Mutating a minibinder against a thioredoxin domain-containing protein

The target was a thioredoxin domain-containing protein from Burkholderiales.

Target sequence: MLWRDAMAAGEASYTVSPWQGATPVFETLDTTGKTWRLADLKGRAVLINFWASWCEPCRAEMPTLQQIADLYGPDKLLVLALNYKEHPRRAIQFAATTGLSLPVLLDSQGQTAGAWGVKVFPTTVLIDRQGRPRQRVQGEVDWTGAPAAQLIAALLAY

Starting minibinder: MKKKKLEELKKFLKKKFKDVDVFIFLNGKYRIWIFSPKGEEIKKAVKEFLKDIKDYELIIIPFKR

All structures and binding changes described here were computed, and none was checked by experiment.

The first variant carried Trp33Tyr, on the binder's second strand. The tryptophan lay against the target's Ile68, Leu71, Tyr72, Thr144 and Ala149, and hydrogen-bonded to the backbone of Thr144. Predicted binding was reduced, so the starting design remained the current lead. The variant could not be placed reliably, but tyrosine's smaller ring probably covered less of this largely hydrophobic patch.

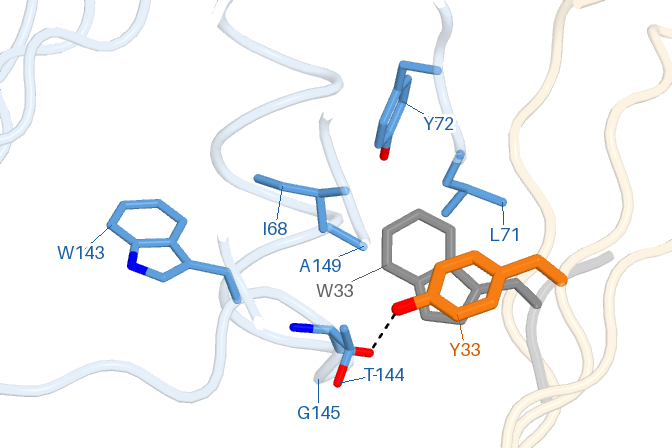
Trp33Tyr, with the old side chain gray, the new one orange and target residues, including Leu71, Tyr72 and Thr144, blue. Dashes in these pictures mark polar contacts in a single prediction; the text follows the consensus of the predictions, so the two can differ.

Trp33Ile replaced the same tryptophan with a branched aliphatic residue. This was predicted to be severely damaging and was dropped. No trustworthy complex emerged; presumably hydrophobicity alone could not replace a broad ring with a hydrogen-bond donor.

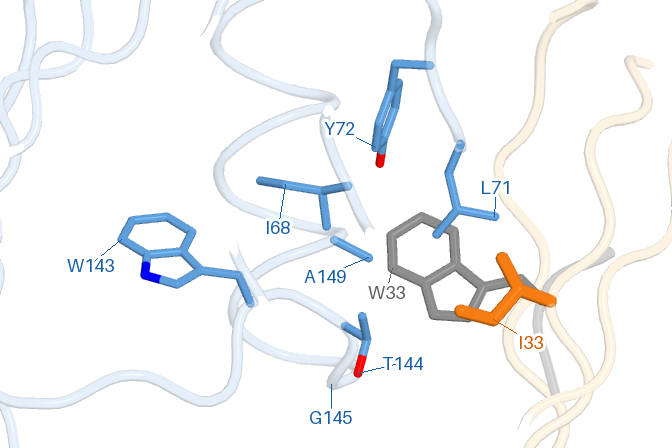
Trp33Ile among the target's Ile68, Leu71, Tyr72 and Thr144.

On the third strand, Ile59Val shortened a side chain resting on the target's Gly145 and Ala146. Predicted binding was essentially unchanged, and isoleucine stayed. Valine still reached Ala146, suggesting that the lost contact with Gly145 mattered little.

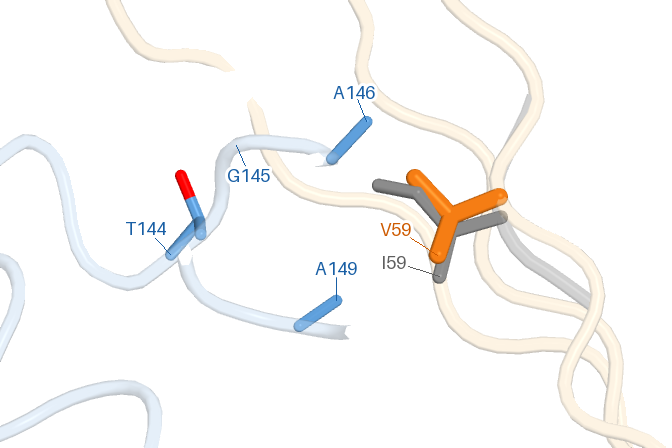
Ile59Val beside the target's Gly145 and Ala146.

Lys64Pro altered the binder's C-terminal loop, where the lysine's backbone hydrogen-bonded to the target's Lys76. The modelled interface improved, and this variant became the current lead. Proline only grazed Lys76, which now bonded to the backbone of the binder's Arg65. Proline may have stiffened the tail, and removing a positive charge near a target lysine may also have helped.

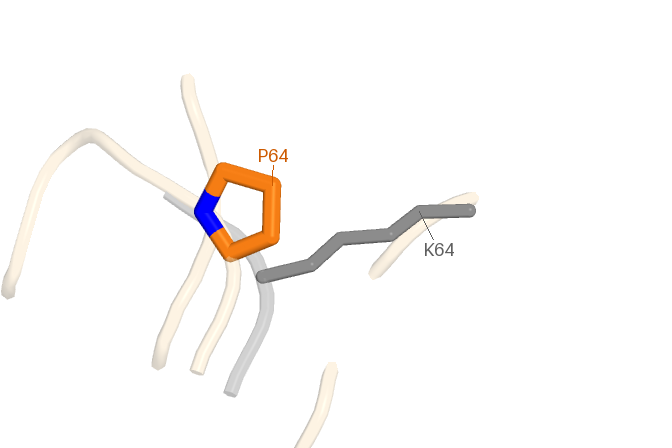
Lys64Pro, with no target residue near enough to be drawn.

Next door, Arg65Glu reversed the terminal residue's charge. Besides its backbone bond to Lys76, the arginine leaned on the target's Leu71 and hydrogen-bonded to that residue's backbone. The mutation was predicted to impair binding sharply and was discarded. No dependable placement was found, though glutamate is shorter and its side chain cannot donate a hydrogen bond, which could explain the loss.

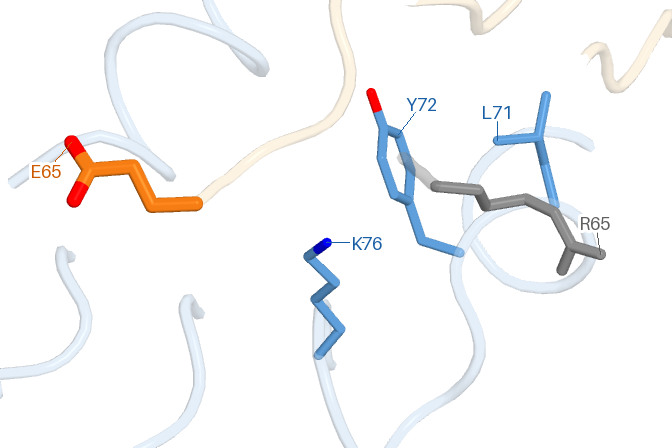
Arg65Glu, overlaid on the earlier design's pose, with the target's Leu71, Tyr72 and Lys76.

Another variant combined Asn27Lys, Trp33Thr and Pro64Glu. The binder's Asn27, in a loop, hydrogen-bonded to the target's Gln67 and Thr144, while the tryptophan covered the hydrophobic patch and the proline brushed the target's Lys76. Predicted binding was greatly reduced, and none of the mutations was kept. The binding mode was uncertain. Losing the tryptophan was a plausible cause, but its share could not be separated from the others.

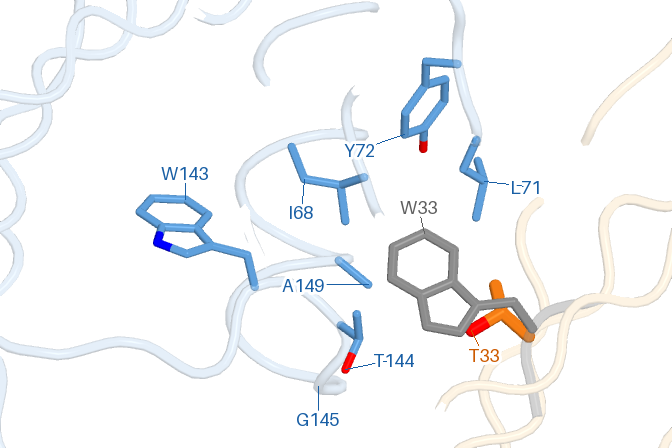
Trp33Thr, overlaid on the earlier design's pose, near the target's Ile68, Leu71, Tyr72 and Thr144.

Pro64Tyr put an aromatic residue where proline lightly touched the target's Lys76. It was predicted to diminish binding, so proline remained. Tyrosine made the same marginal contact, and perhaps gave up backbone rigidity for nothing in return.

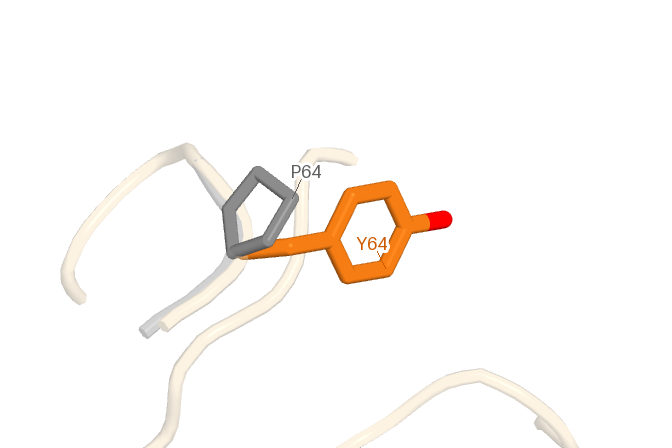
Pro64Tyr, with no target residue within drawing range.

Phe23Trp, Ile59Arg and Phe63Ile came together. On the binder's first strand, Phe23 met the target's Leu71; the isoleucine sat on the target's Gly145 and Ala146; and the binder's loop residue Phe63 touched the target's Ala153. The combination was predicted to be highly damaging and was set aside. It yielded no reliable structure of the complex. A long, charged arginine might fit poorly against small nonpolar residues, but no mutation could be blamed individually.

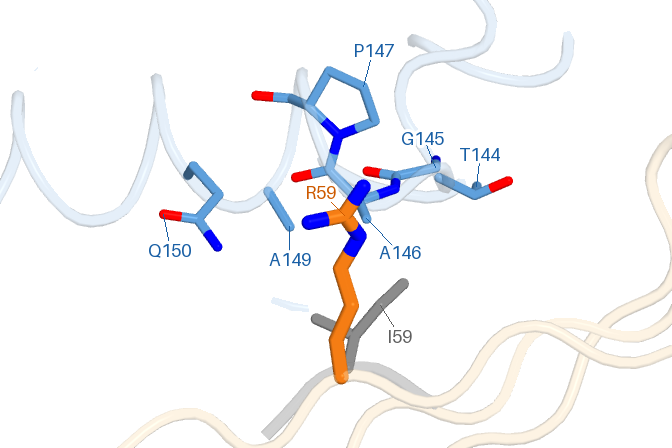
Ile59Arg, superimposed on the earlier design's pose, by the target's Gly145, Ala146 and Ala149.

Then came Trp33Ile with Phe35Pro and Ile59Tyr. Alongside the familiar tryptophan and isoleucine contacts, this changed a second-strand phenylalanine lying against the target's Leu71 and Tyr72. Predicted binding was reduced steeply, and the current lead stood. The new contacts could not be established. Trp33Ile had already been costly alone, and proline, lacking a backbone NH, may also have disturbed the strand.

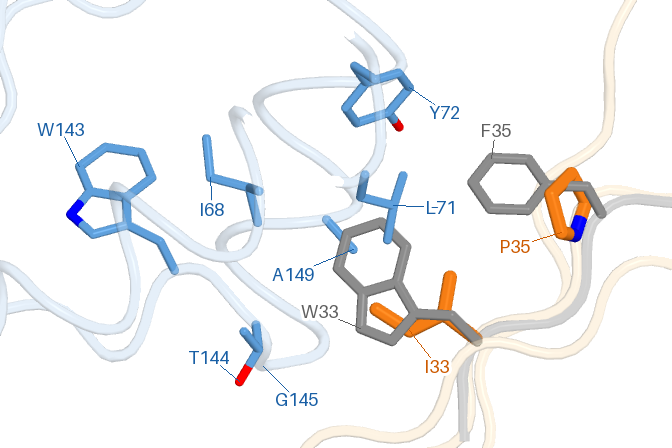
Trp33Ile and Phe35Pro, superimposed on the earlier design's pose, facing the target's Leu71, Tyr72 and Thr144.

Phe23His exchanged the first-strand ring touching the target's Leu71 for a smaller, more polar one. This was predicted to boost binding, and it joined Pro64 in the current lead. Histidine also rested on Leu71, so the contacts did not explain the gain.

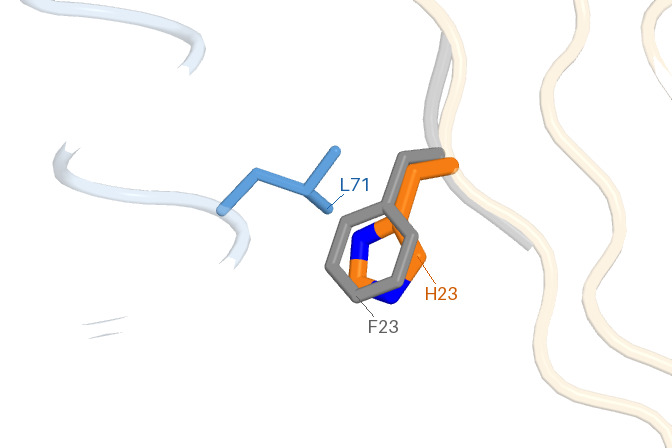
Phe23His next to the target's Leu71.

Ile42Val trimmed a residue in the binder's second helix that had no persistent contact with the target. The mutation was predicted to be tolerated, with no real gain, and the current lead stayed as it was. Valine likewise stayed off the interface, probably explaining the indifference.

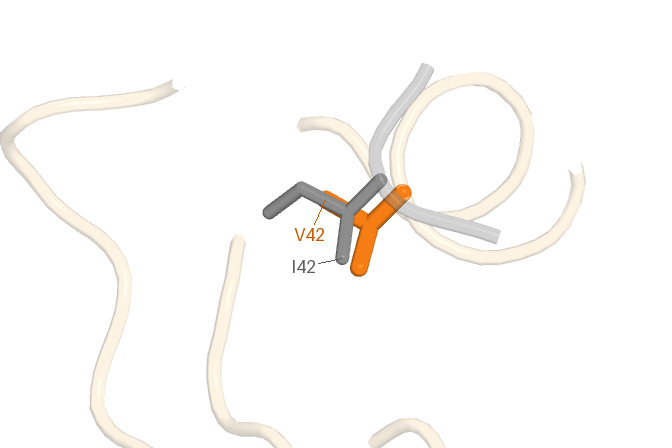
Ile42Val, with no target residue close enough to show.

Val20Ile enlarged a binder loop residue that also lacked a lasting target contact. Predicted binding was about the same, and valine was retained. Isoleucine found no partner on the target either, so its extra carbon apparently added nothing.

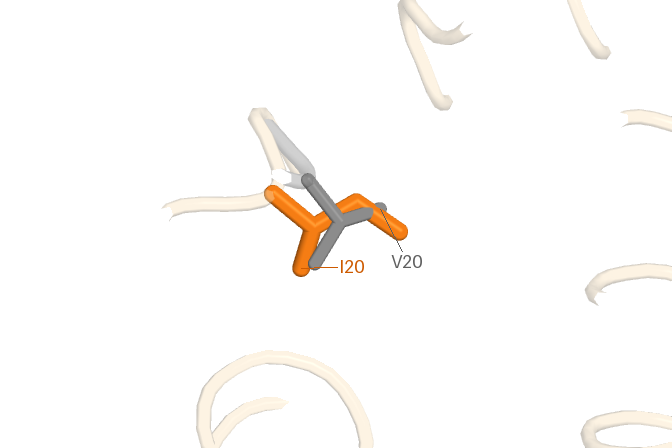
Val20Ile, with no target residue near enough to appear.

The next variant joined Leu26Asn, Ile42Val and Phe63Glu. Neither the first-strand leucine nor the helical isoleucine steadily engaged the target, whereas the phenylalanine touched the target's Ala153. Together the mutations were predicted to be advantageous, and all three entered the current lead. None of the new residues held a target contact, leaving the improvement unexplained. Ile42Val had been neutral alone, which hinted at the other two mutations or the combination, without singling out any.

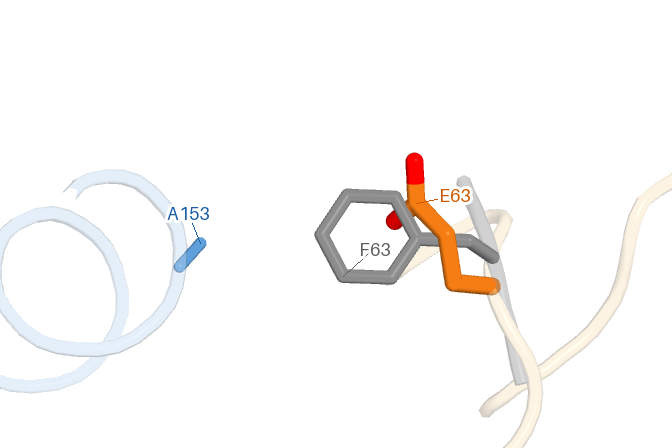
Phe63Glu with the target's Ala153.

Phe35Val removed the second-strand ring that lay against the target's Leu71 and Tyr72. It was predicted to diminish binding drastically, and phenylalanine stayed. The variant had no convincing position on the target; valine was probably too short to span these helical residues.

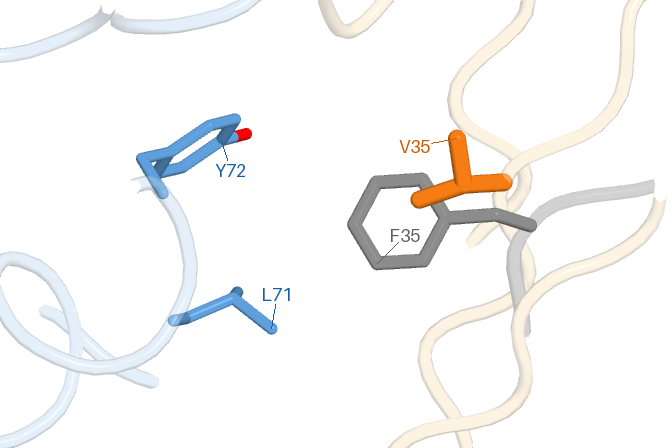
Phe35Val opposite the target's Leu71 and Tyr72.

Trp33Tyr was then tried on the updated lead, where the tryptophan still made its original contacts. The modelled interface deteriorated greatly, and the mutation was rejected. Tyrosine kept the hydrogen bond to the target's Thr144 backbone and still touched Leu71, Thr144 and Ala149, but no longer reached Ile68 or Tyr72. Elsewhere, the binder's Arg31 gained a hydrogen bond to Thr144, while its Glu57 stopped packing against the target's Ala146. The backbone bond thus seemed insufficient without the full breadth of the indole ring.

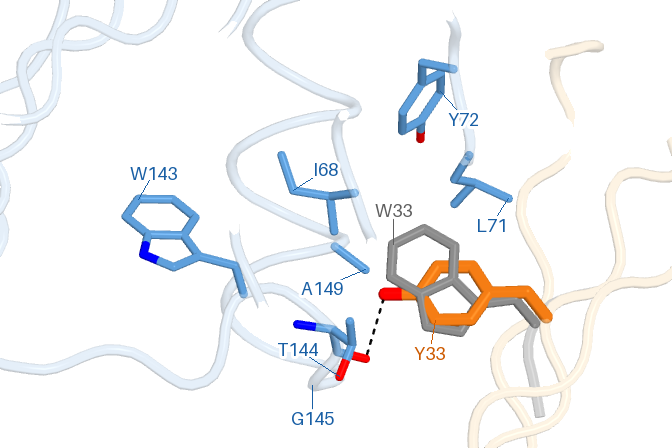
Trp33Tyr amid the target's Ile68, Leu71, Tyr72, Thr144 and Ala149.

His23Val replaced the histidine resting on the target's Leu71. Predicted binding was effectively unchanged, so histidine was kept. Valine maintained that contact, and the binder's Arg65 gained one with the target's Tyr72. An aromatic ring appeared unnecessary here.

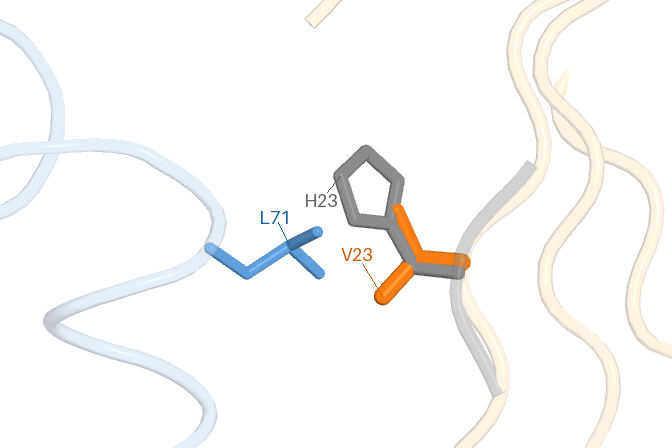
His23Val alongside the target's Leu71.

On the third strand, Glu57Val changed a residue that lay against the target's Ala146 and hydrogen-bonded to its backbone. The mutation was predicted to impair binding and was not adopted. Valine scarcely reached Ala146; the binder's Ile59 picked up the target's Ala149, while the binder's Arg31 lost contact with the target's Gly145. The likeliest cost was the hydrogen bond, which valine's side chain cannot form.

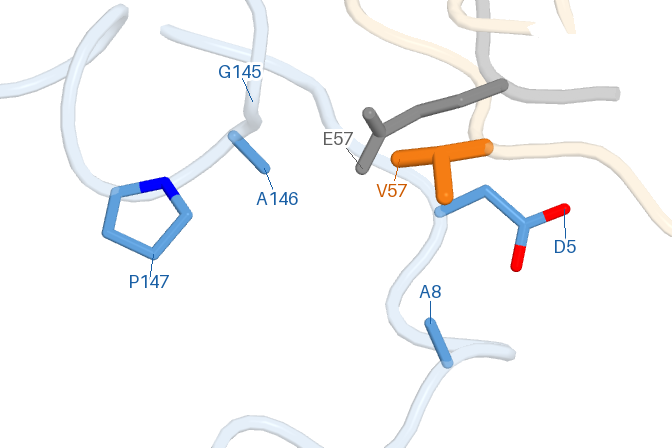
Glu57Val near the target's Gly145, Ala146 and Pro147.

Arg65Gln put a neutral amide in place of the arginine that packed against the target's Leu71 and hydrogen-bonded to both Leu71 and Lys76. Predicted binding was reduced, and arginine remained. Glutamine preserved only the bond to the Leu71 backbone, and the binder's Pro64 lost a backbone bond it had by then formed with Lys76. Retaining a donor may explain why glutamine cost less than glutamate had, while arginine's reach probably helped seat the tail.

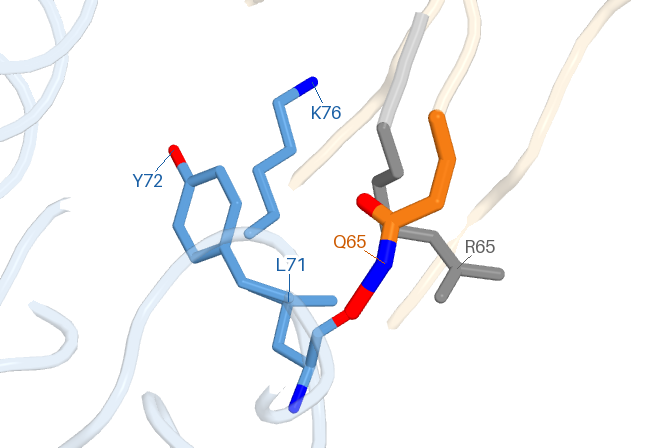
Arg65Gln beside the target's Leu71, Tyr72 and Lys76.

The best design overall carried Phe23His, Leu26Asn, Ile42Val, Phe63Glu and Lys64Pro, and its predicted binding was greatly improved over the start.

Final sequence: MKKKKLEELKKFLKKKFKDVDVHIFNNGKYRIWIFSPKGEEVKKAVKEFLKDIKDYELIIIPEPR

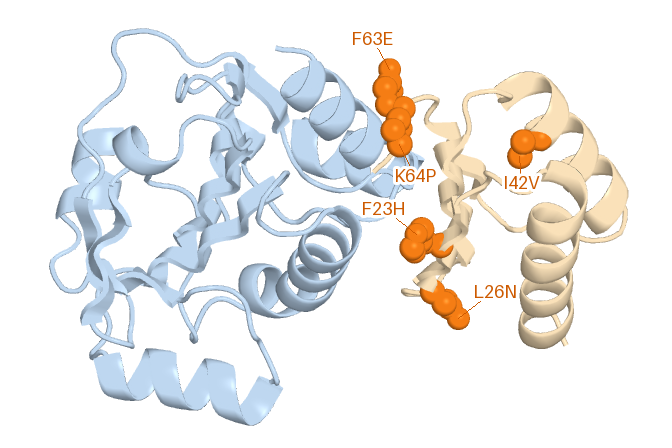
The final complex, with the target pale blue, the binder pale orange and side chains that differ from the start as orange spheres.

In sum, the predictions favored large aromatic side chains over the target's hydrophobic patch around Leu71 and Tyr72: tryptophan at binder position 33 and phenylalanine at 35. Around them, they favored glutamate at 57 and arginine at 65, both hydrogen-bonding to the target's backbone, with proline at 64. Position 23 did better with histidine than phenylalanine and accepted valine, while 59 accepted isoleucine or valine. The final model also retained the binder's Phe25 against the target's Gln67, Leu71 and Thr144, the hydrogen bonds of binder Asn27, and a salt bridge from binder Arg31 to the target's Asp142, although none was tested alone. The changes to avoid, by these predictions, were shrinking the aromatics at 33 and 35, giving up the hydrogen bond at 57, and putting a shorter neutral or acidic residue at 65.